Substitutions in a minibinder against the phosphocarrier protein HPr

The target was an HPr family phosphocarrier protein from Bacillaceae. Proteins of this family relay a phosphoryl group during bacterial sugar uptake.

Target sequence: MVERSLKVELESGLQARPAAQFVQEANRYSSHLFLEKGGKKINAKSIMGLMSLAIASGEEITLIADGPDEEVALNHLCSFVSTK

Starting binder, a helical design of 93 residues: SHRFKRDMRRIKYKTIRARAKAKKKKDVEDVRAIGLKILREGLRVQQKYPKLAAEGIYLFKKAIRKVKKAKKKQEILDILQLLIMAFQELENQ

Here is the predicted structure of the unmutated complex.
Amino acid sequence: MVERSLKVELESGLQARPAAQFVQEANRYSSHLFLEKGGKKINAKSIMGLMSLAIASGEEITLIADGPDEEVALNHLCSFVSTK
Amino acid sequence: SHRFKRDMRRIKYKTIRARAKAKKKKDVEDVRAIGLKILREGLRVQQKYPKLAAEGIYLFKKAIRKVKKAKKKQEILDILQLLIMAFQELENQ
């Protein structure tokens, strides 16, 4: 299991189109993936879960990956939310 | 519940059709009108299931506010696509 906390640098945050793209990317990996904001943890592969957090640009989140491809998954998802 | 799942599948289908129709419009106000119509209809159907559709009701209310404020056609189309994905996720459960 690996985890990383980072600031969302996407201009629109992790909402609407970026949210859909993030979930699609997350579903490419075999690892269990979670996203946490403000003590609330959701399944990062769930569009409904992600939409419930309403993540804005500049907010701090924690990404958690647990499984056979956890390092690759974490690196790629962290890169996604760090893209300006 | 059979009726709940059937109604959610209907909303998904209608939203897909509404998005396709909206995609053909050039004026953002025409796109907004199509978007608001399907979102309001979907909200009314979900309100028949206040416990089972609690998340969907929240998402549709939020989507309506965003569609009202959207300045570009693509923003509205993206909101509709996001909701289509949410209903597909529900259907797969």

The site on the target comprised two stretches. One held loop residues Q15 and A16 and helical residues R17, A20, V23 and Q24. The other held loop residue S46 and helical residues I47, M48, M51 and S52. The starting binder faced this site with E55 and L59 from its helix 3, and with D78, L82, M85 and E89 from its helix 4.

All structures, and all verdicts on whether binding rose, fell or held steady, were computed rather than measured. Each round made one or two substitutions in the template, the best binder so far, and was compared with it.

1. E55->L and A63->M, both in helix 3, gave a design that was far superior by the score. Leucine kept the glutamate's contact with target M48, while methionine reached target M51, which alanine had not. Binder A86 and L90 also gained contact with M48, and binder L82 lost M51. Both substitutions plausibly gave the target's methionines more nonpolar cover, though their separate shares were unknown. This design became the template.

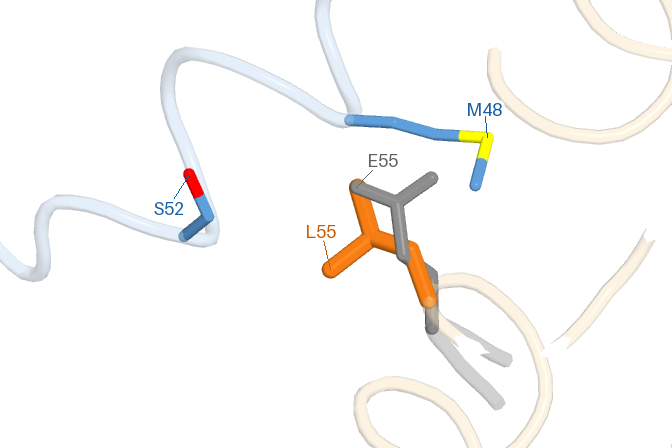
E55->L beside target M48 and S52, with the old side chain in gray, the new one in orange and target residues in blue. Only one of the repeated predictions is pictured each time, with dashes for its possible hydrogen bonds; the discussion ignores those that don't recur across predictions.

2. With A86->L and E89->Q in helix 4, the design was predicted to bind worse. Leucine added target I47 to the alanine's contact with M48. The glutamate had hydrogen-bonded to target S46 and the backbone of I47; glutamine bonded to the backbones of target K45 and I47 but left S46 and M48. Losing the serine bond or the negative charge may have outweighed the added packing. The template was kept.

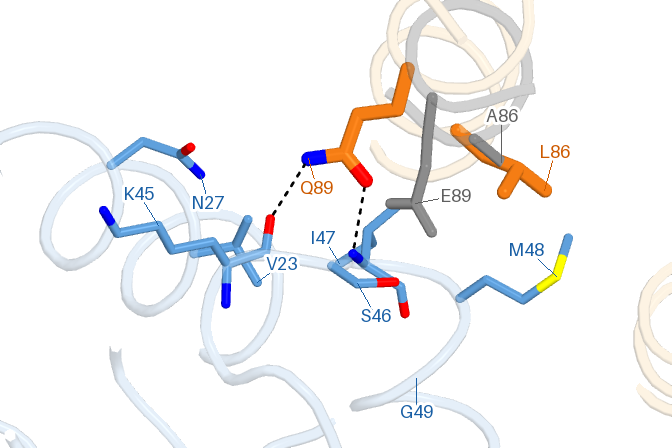
E89->Q and A86->L among target residues including K45, S46, I47 and M48.

3. H2->I and K23->A, in helix 1, left the score about the same. Neither position made consistent contact with the target before or after, which probably explained the indifference. Neither substitution was carried forward.

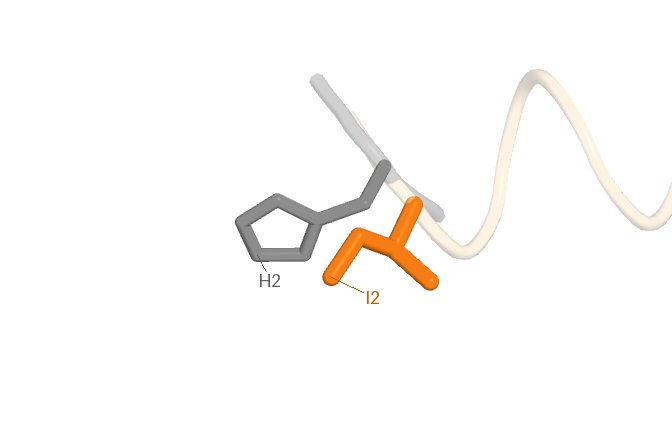
H2->I, with no target residue near enough to be drawn.

4. G56->A in helix 3 and Q81->N in helix 4 proved superior by the score. Both lay at the margin: position 56 only grazed target M48 in either form, and position 81 traded a faint contact with target Q24 for one with A20. Target M51 gained binder L82 as a partner and lost binder M63. These contacts did not clearly explain the gain, although alanine generally stabilizes a helix more than glycine does. Both substitutions entered the template.

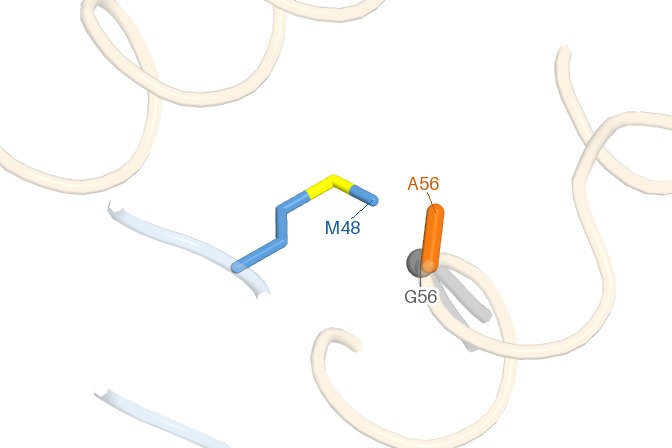
G56->A next to target M48.

5. After K66->I in helix 3 and Q74->A in helix 4, predicted binding was essentially unchanged. The lysine had brushed target Q15 and the glutamine had rested against target R17, whereas neither replacement held a contact. Those peripheral interactions seemed to contribute little, and the template stayed as it was.

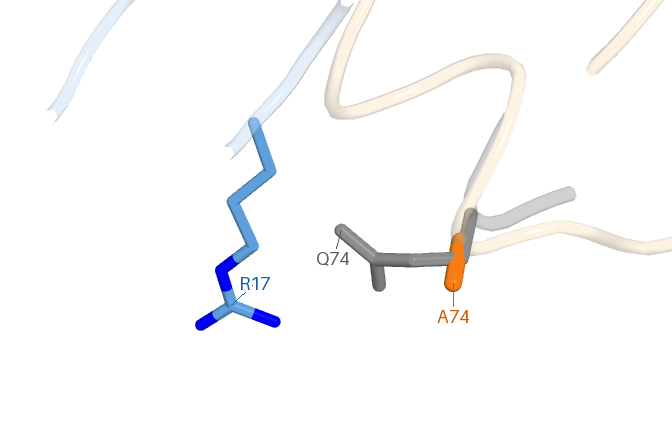
Q74->A near target R17.

6. L59->A, alone in helix 3, was far inferior by the score. Leucine had lain against both target M48 and M51, but alanine reached only M51. With no accompanying substitution, the loss could be assigned to this position, and it suggested that a large side chain was needed to span the two methionines. The template kept L59.

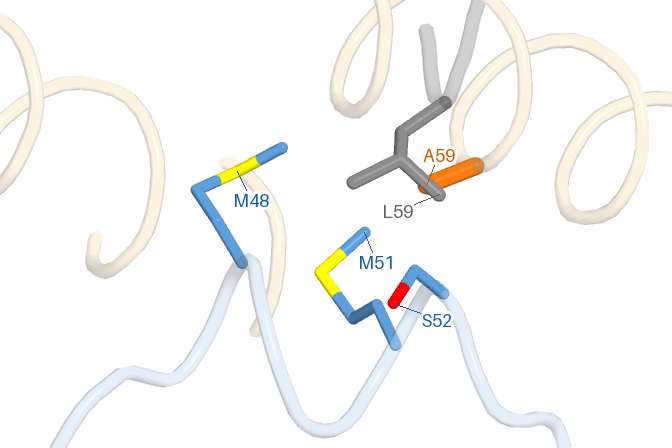
L59->A facing target M48, M51 and S52.

7. The design carrying E89->W in helix 4 was predicted to bind much worse. Tryptophan still lay against target S46 and M48, but the hydrogen bonds to S46 and the I47 backbone disappeared. Binder L55 and L90 also lost M48, though binder M63 regained target M51. A bulky ring with no oxygen to accept hydrogen bonds apparently suited this polar spot poorly, and it was not retained.

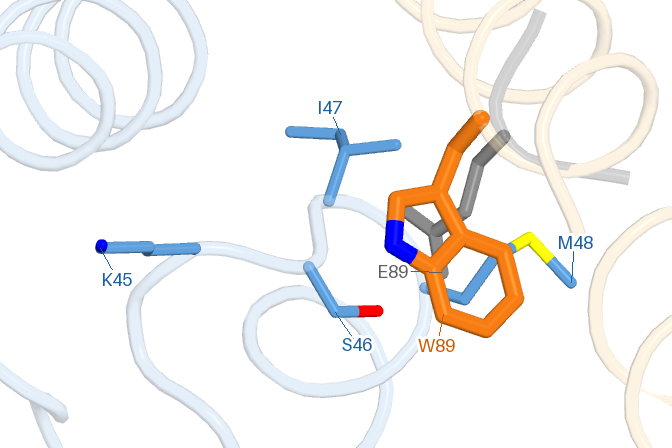
E89->W beside target K45, S46, I47 and M48.

8. Pairing A86->I with E89->D in helix 4 made the design inferior by the score. Isoleucine kept the contact with target M48. Aspartate preserved the glutamate's hydrogen bonds and added one to the M48 backbone, while binder L55 gained target S52. The contacts therefore did not explain the decline, a reminder that an extra modelled hydrogen bond need not improve a design. The template was unchanged.

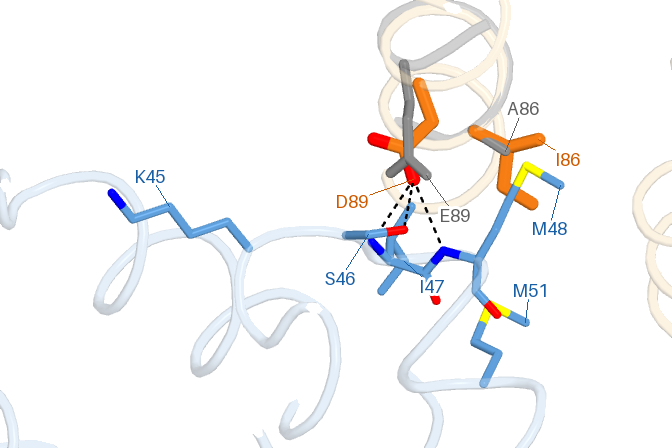
E89->D and A86->I with target K45, S46, I47, M48 and M51.

9. L59->E in helix 3 and E89->P in helix 4 were together far inferior by the score. The variant could not be placed reliably on the target, so its contacts were unknown. In chemical terms, one substitution put a charge where leucine had covered target M48 and M51. The other removed the group that bonded to target S46 and introduced a residue that tends to disrupt helices. Either could have done harm, and both were dropped.

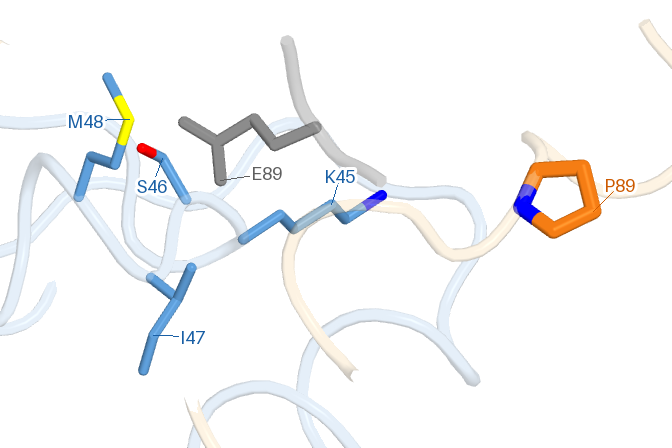
E89->P near target K45, S46, I47 and M48, with the variant laid onto the template's pose.

10. Predicted binding was much worse with L55->F in helix 3 and D78->I in helix 4. Phenylalanine kept the leucine's contact with target M48 and added S52. Isoleucine touched target A16 and R17 but could not form the aspartate's salt bridge to R17. The lost charge pair was a plausible cause, although a poor fit of the larger ring could not be excluded. Neither substitution was kept.

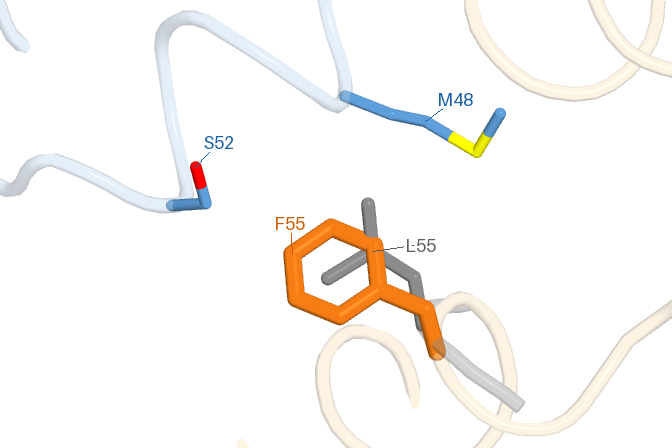
L55->F beside target M48 and S52.

11. D30->E in helix 2 made no appreciable difference to the score. It preserved the negative charge and lengthened the side chain by one carbon, at a position that engaged the target in neither form. The template retained D30.

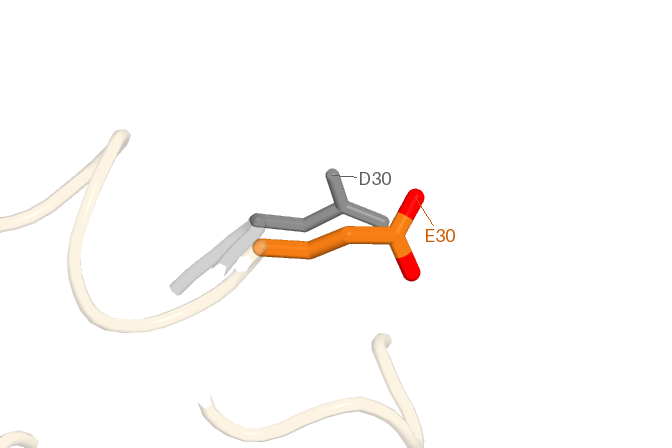
D30->E, with no target residue close enough to appear.

12. L59->R in helix 3, combined with M85->I in helix 4, produced a design far inferior by the score. Arginine met target S52 instead of M48 and M51, and binder L55 lost M48 as well. Isoleucine kept target A20 and I47 but missed V23, which the longer methionine had reached. Nonpolar contact thus thinned on both stretches of the site, and either loss may have mattered. The pair was set aside.

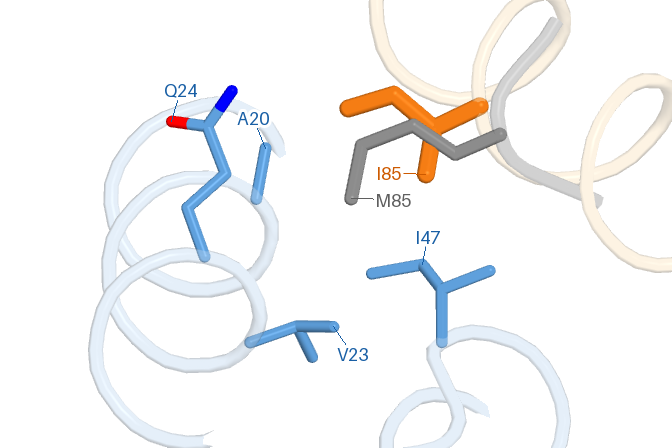
M85->I among target A20, V23, Q24 and I47.

13. With M63->V in helix 3 and L82->D in helix 4, the binder was expected to bind far worse. No dependable model of the complex emerged. In the template, M63 had no lasting target contact, whereas L82 sat among target A16, A20, I47 and M51. Placing a carboxylate in that nonpolar hollow seemed the likelier problem, since burying a charge is costly, but the two substitutions were not separated. The template stood.

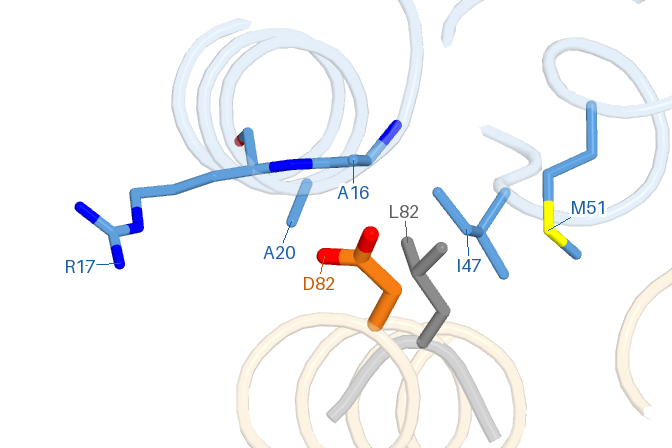
L82->D with target A16, R17, A20, I47 and M51, the variant being superimposed on the template's pose.

14. L59->F in helix 3 and Q74->E in helix 4 came out about level with the template by the score. Phenylalanine covered target M48 and M51 as leucine had, and binder K62 gained a hydrogen bond to the M51 backbone. Glutamate only skimmed target R17, loosening the glutamine's contact despite its complementary charge. Position 59 appeared to accept another large hydrophobic residue, but neither substitution was adopted.

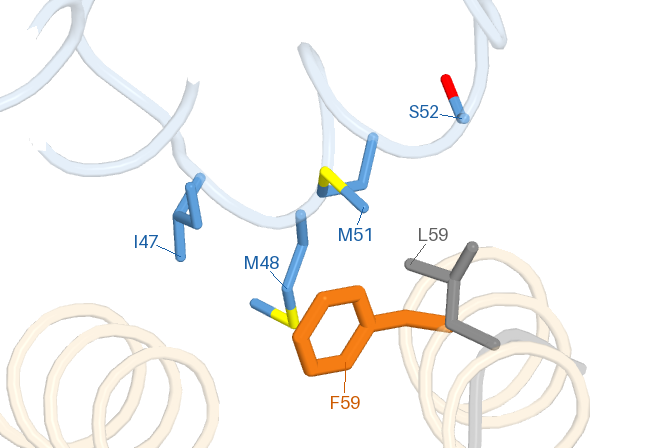
L59->F facing target I47, M48, M51 and S52.

15. A56->V and L59->K, both in helix 3, led to much worse predicted binding. Valine pressed against target M48 more fully than alanine had. Lysine, however, left M48 and lay against target M51 and S52, while binder L55 and L90 also lost M48. The valine apparently could not make up for a charged residue at position 59, and may itself have crowded its neighbors. Both were discarded.

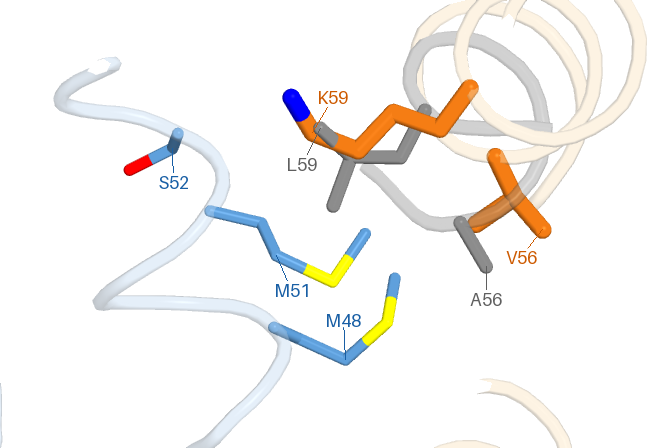
L59->K and A56->V beside target M48, M51 and S52.

16. The score held about steady with L82->Q and A86->I in helix 4. Glutamine kept target A16 and M51 and hydrogen-bonded to the A16 backbone, but gave up the leucine's contacts with A20 and I47. Isoleucine reached target M51 in addition to M48, and binder M63 also regained M51. Gains and losses may have cancelled, and the template was left alone.

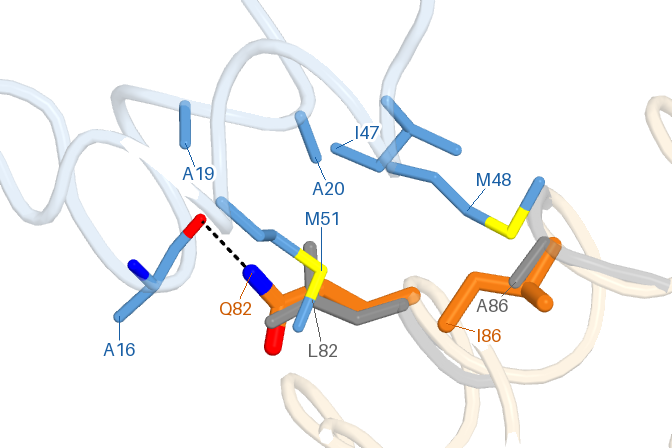
L82->Q and A86->I among target A16, A19, A20, I47, M48 and M51.

17. L59->D and K66->R in helix 3 left the design far inferior by the score. Aspartate held no target contact where leucine had spanned target M48 and M51. Position 66 merely exchanged a glancing contact with target Q15 for one with A16. The short, charged residue at position 59 was the more probable cause, in keeping with the loss seen for alanine there. Neither substitution was carried forward.

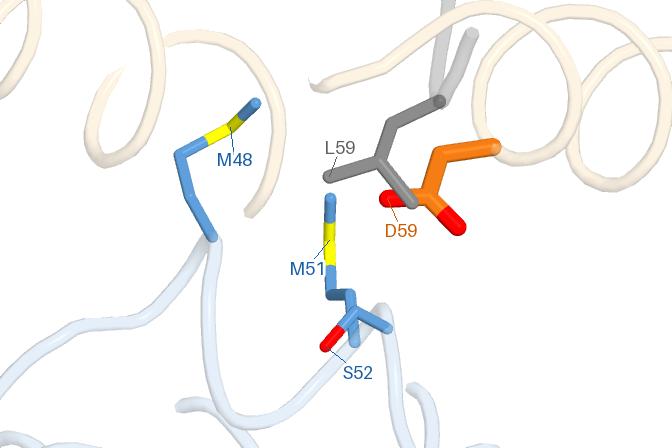
L59->D opposite target M48, M51 and S52.

18. With A86->I alone in helix 4, the design was predicted to bind better. Isoleucine touched both target M48 and M51, where alanine had touched only M48. Binder L55 gained target S52, and binder M63 regained M51. The larger side chain probably filled spare room beside the methionines, and this design became the template. It also clarified rounds 8 and 16, whose designs differed from it only by E89->D and L82->Q respectively: each of those substitutions had evidently cost enough to hide the isoleucine's benefit.

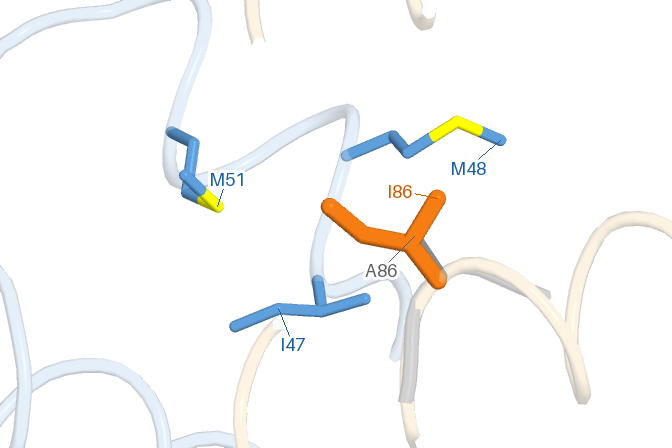
A86->I next to target I47, M48 and M51.

19. M63->Q in helix 3 and D78->A in helix 4 were jointly inferior by the score. Glutamine scarcely reached target M51, against which the methionine had rested. Alanine lost the salt bridge to target R17 and made only faint contact with A16 and R17. As in round 10, removing the aspartate accompanied a decline, but again a second substitution could have shared the responsibility. The template was retained.

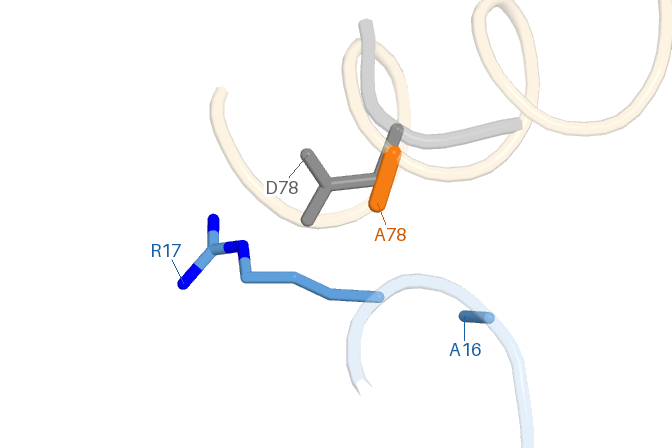
D78->A near target A16 and R17.

The best design overall was that of round 18, which carried E55->L, G56->A, A63->M, Q81->N and A86->I. It was far superior to the starting binder by the score, and its interface was predicted with confidence.

Final sequence: SHRFKRDMRRIKYKTIRARAKAKKKKDVEDVRAIGLKILREGLRVQQKYPKLAALAIYLFKKMIRKVKKAKKKQEILDILNLLIMIFQELENQ

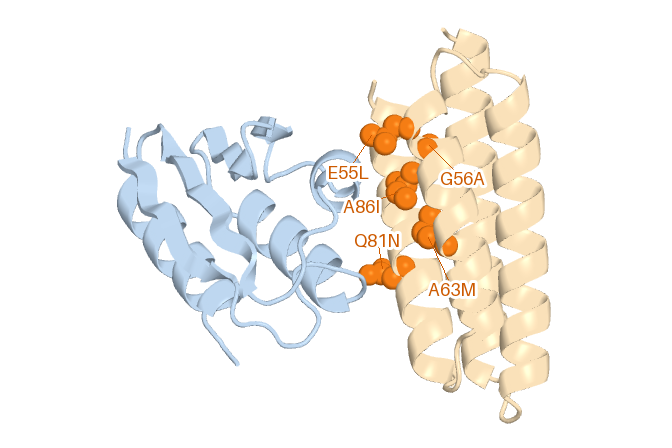
The whole final complex, with the target in pale blue, the binder in pale orange and the side chains that differ from the start as orange spheres.

Above all, the predictions favored hydrophobic cover for target M48 and M51, supplied by binder L55, L59 and M63 on helix 3 and by I86 and L90 on helix 4. Binder position 59 called for a large nonpolar side chain spanning both methionines, either leucine or phenylalanine, and position 86 did better with isoleucine than with alanine. Binder L82 and M85 extended this nonpolar surface across target A16, A20, V23 and I47.

Around that core, the favored designs kept two acidic residues. Binder E89 hydrogen-bonded to target S46 and the I47 backbone, and no variant that replaced it matched its template, even with aspartate. Binder D78 paired with target R17, although the evidence for it came only from double substitutions. Changes in binder helices 1 and 2, and at the peripheral position 74, made little difference.

The predictions argued against a small or charged residue at binder position 59, a polar or especially an acidic one at 82, and any of the tested replacements for glutamate at 89. With less certainty, they also argued against giving up the negative charge at 78.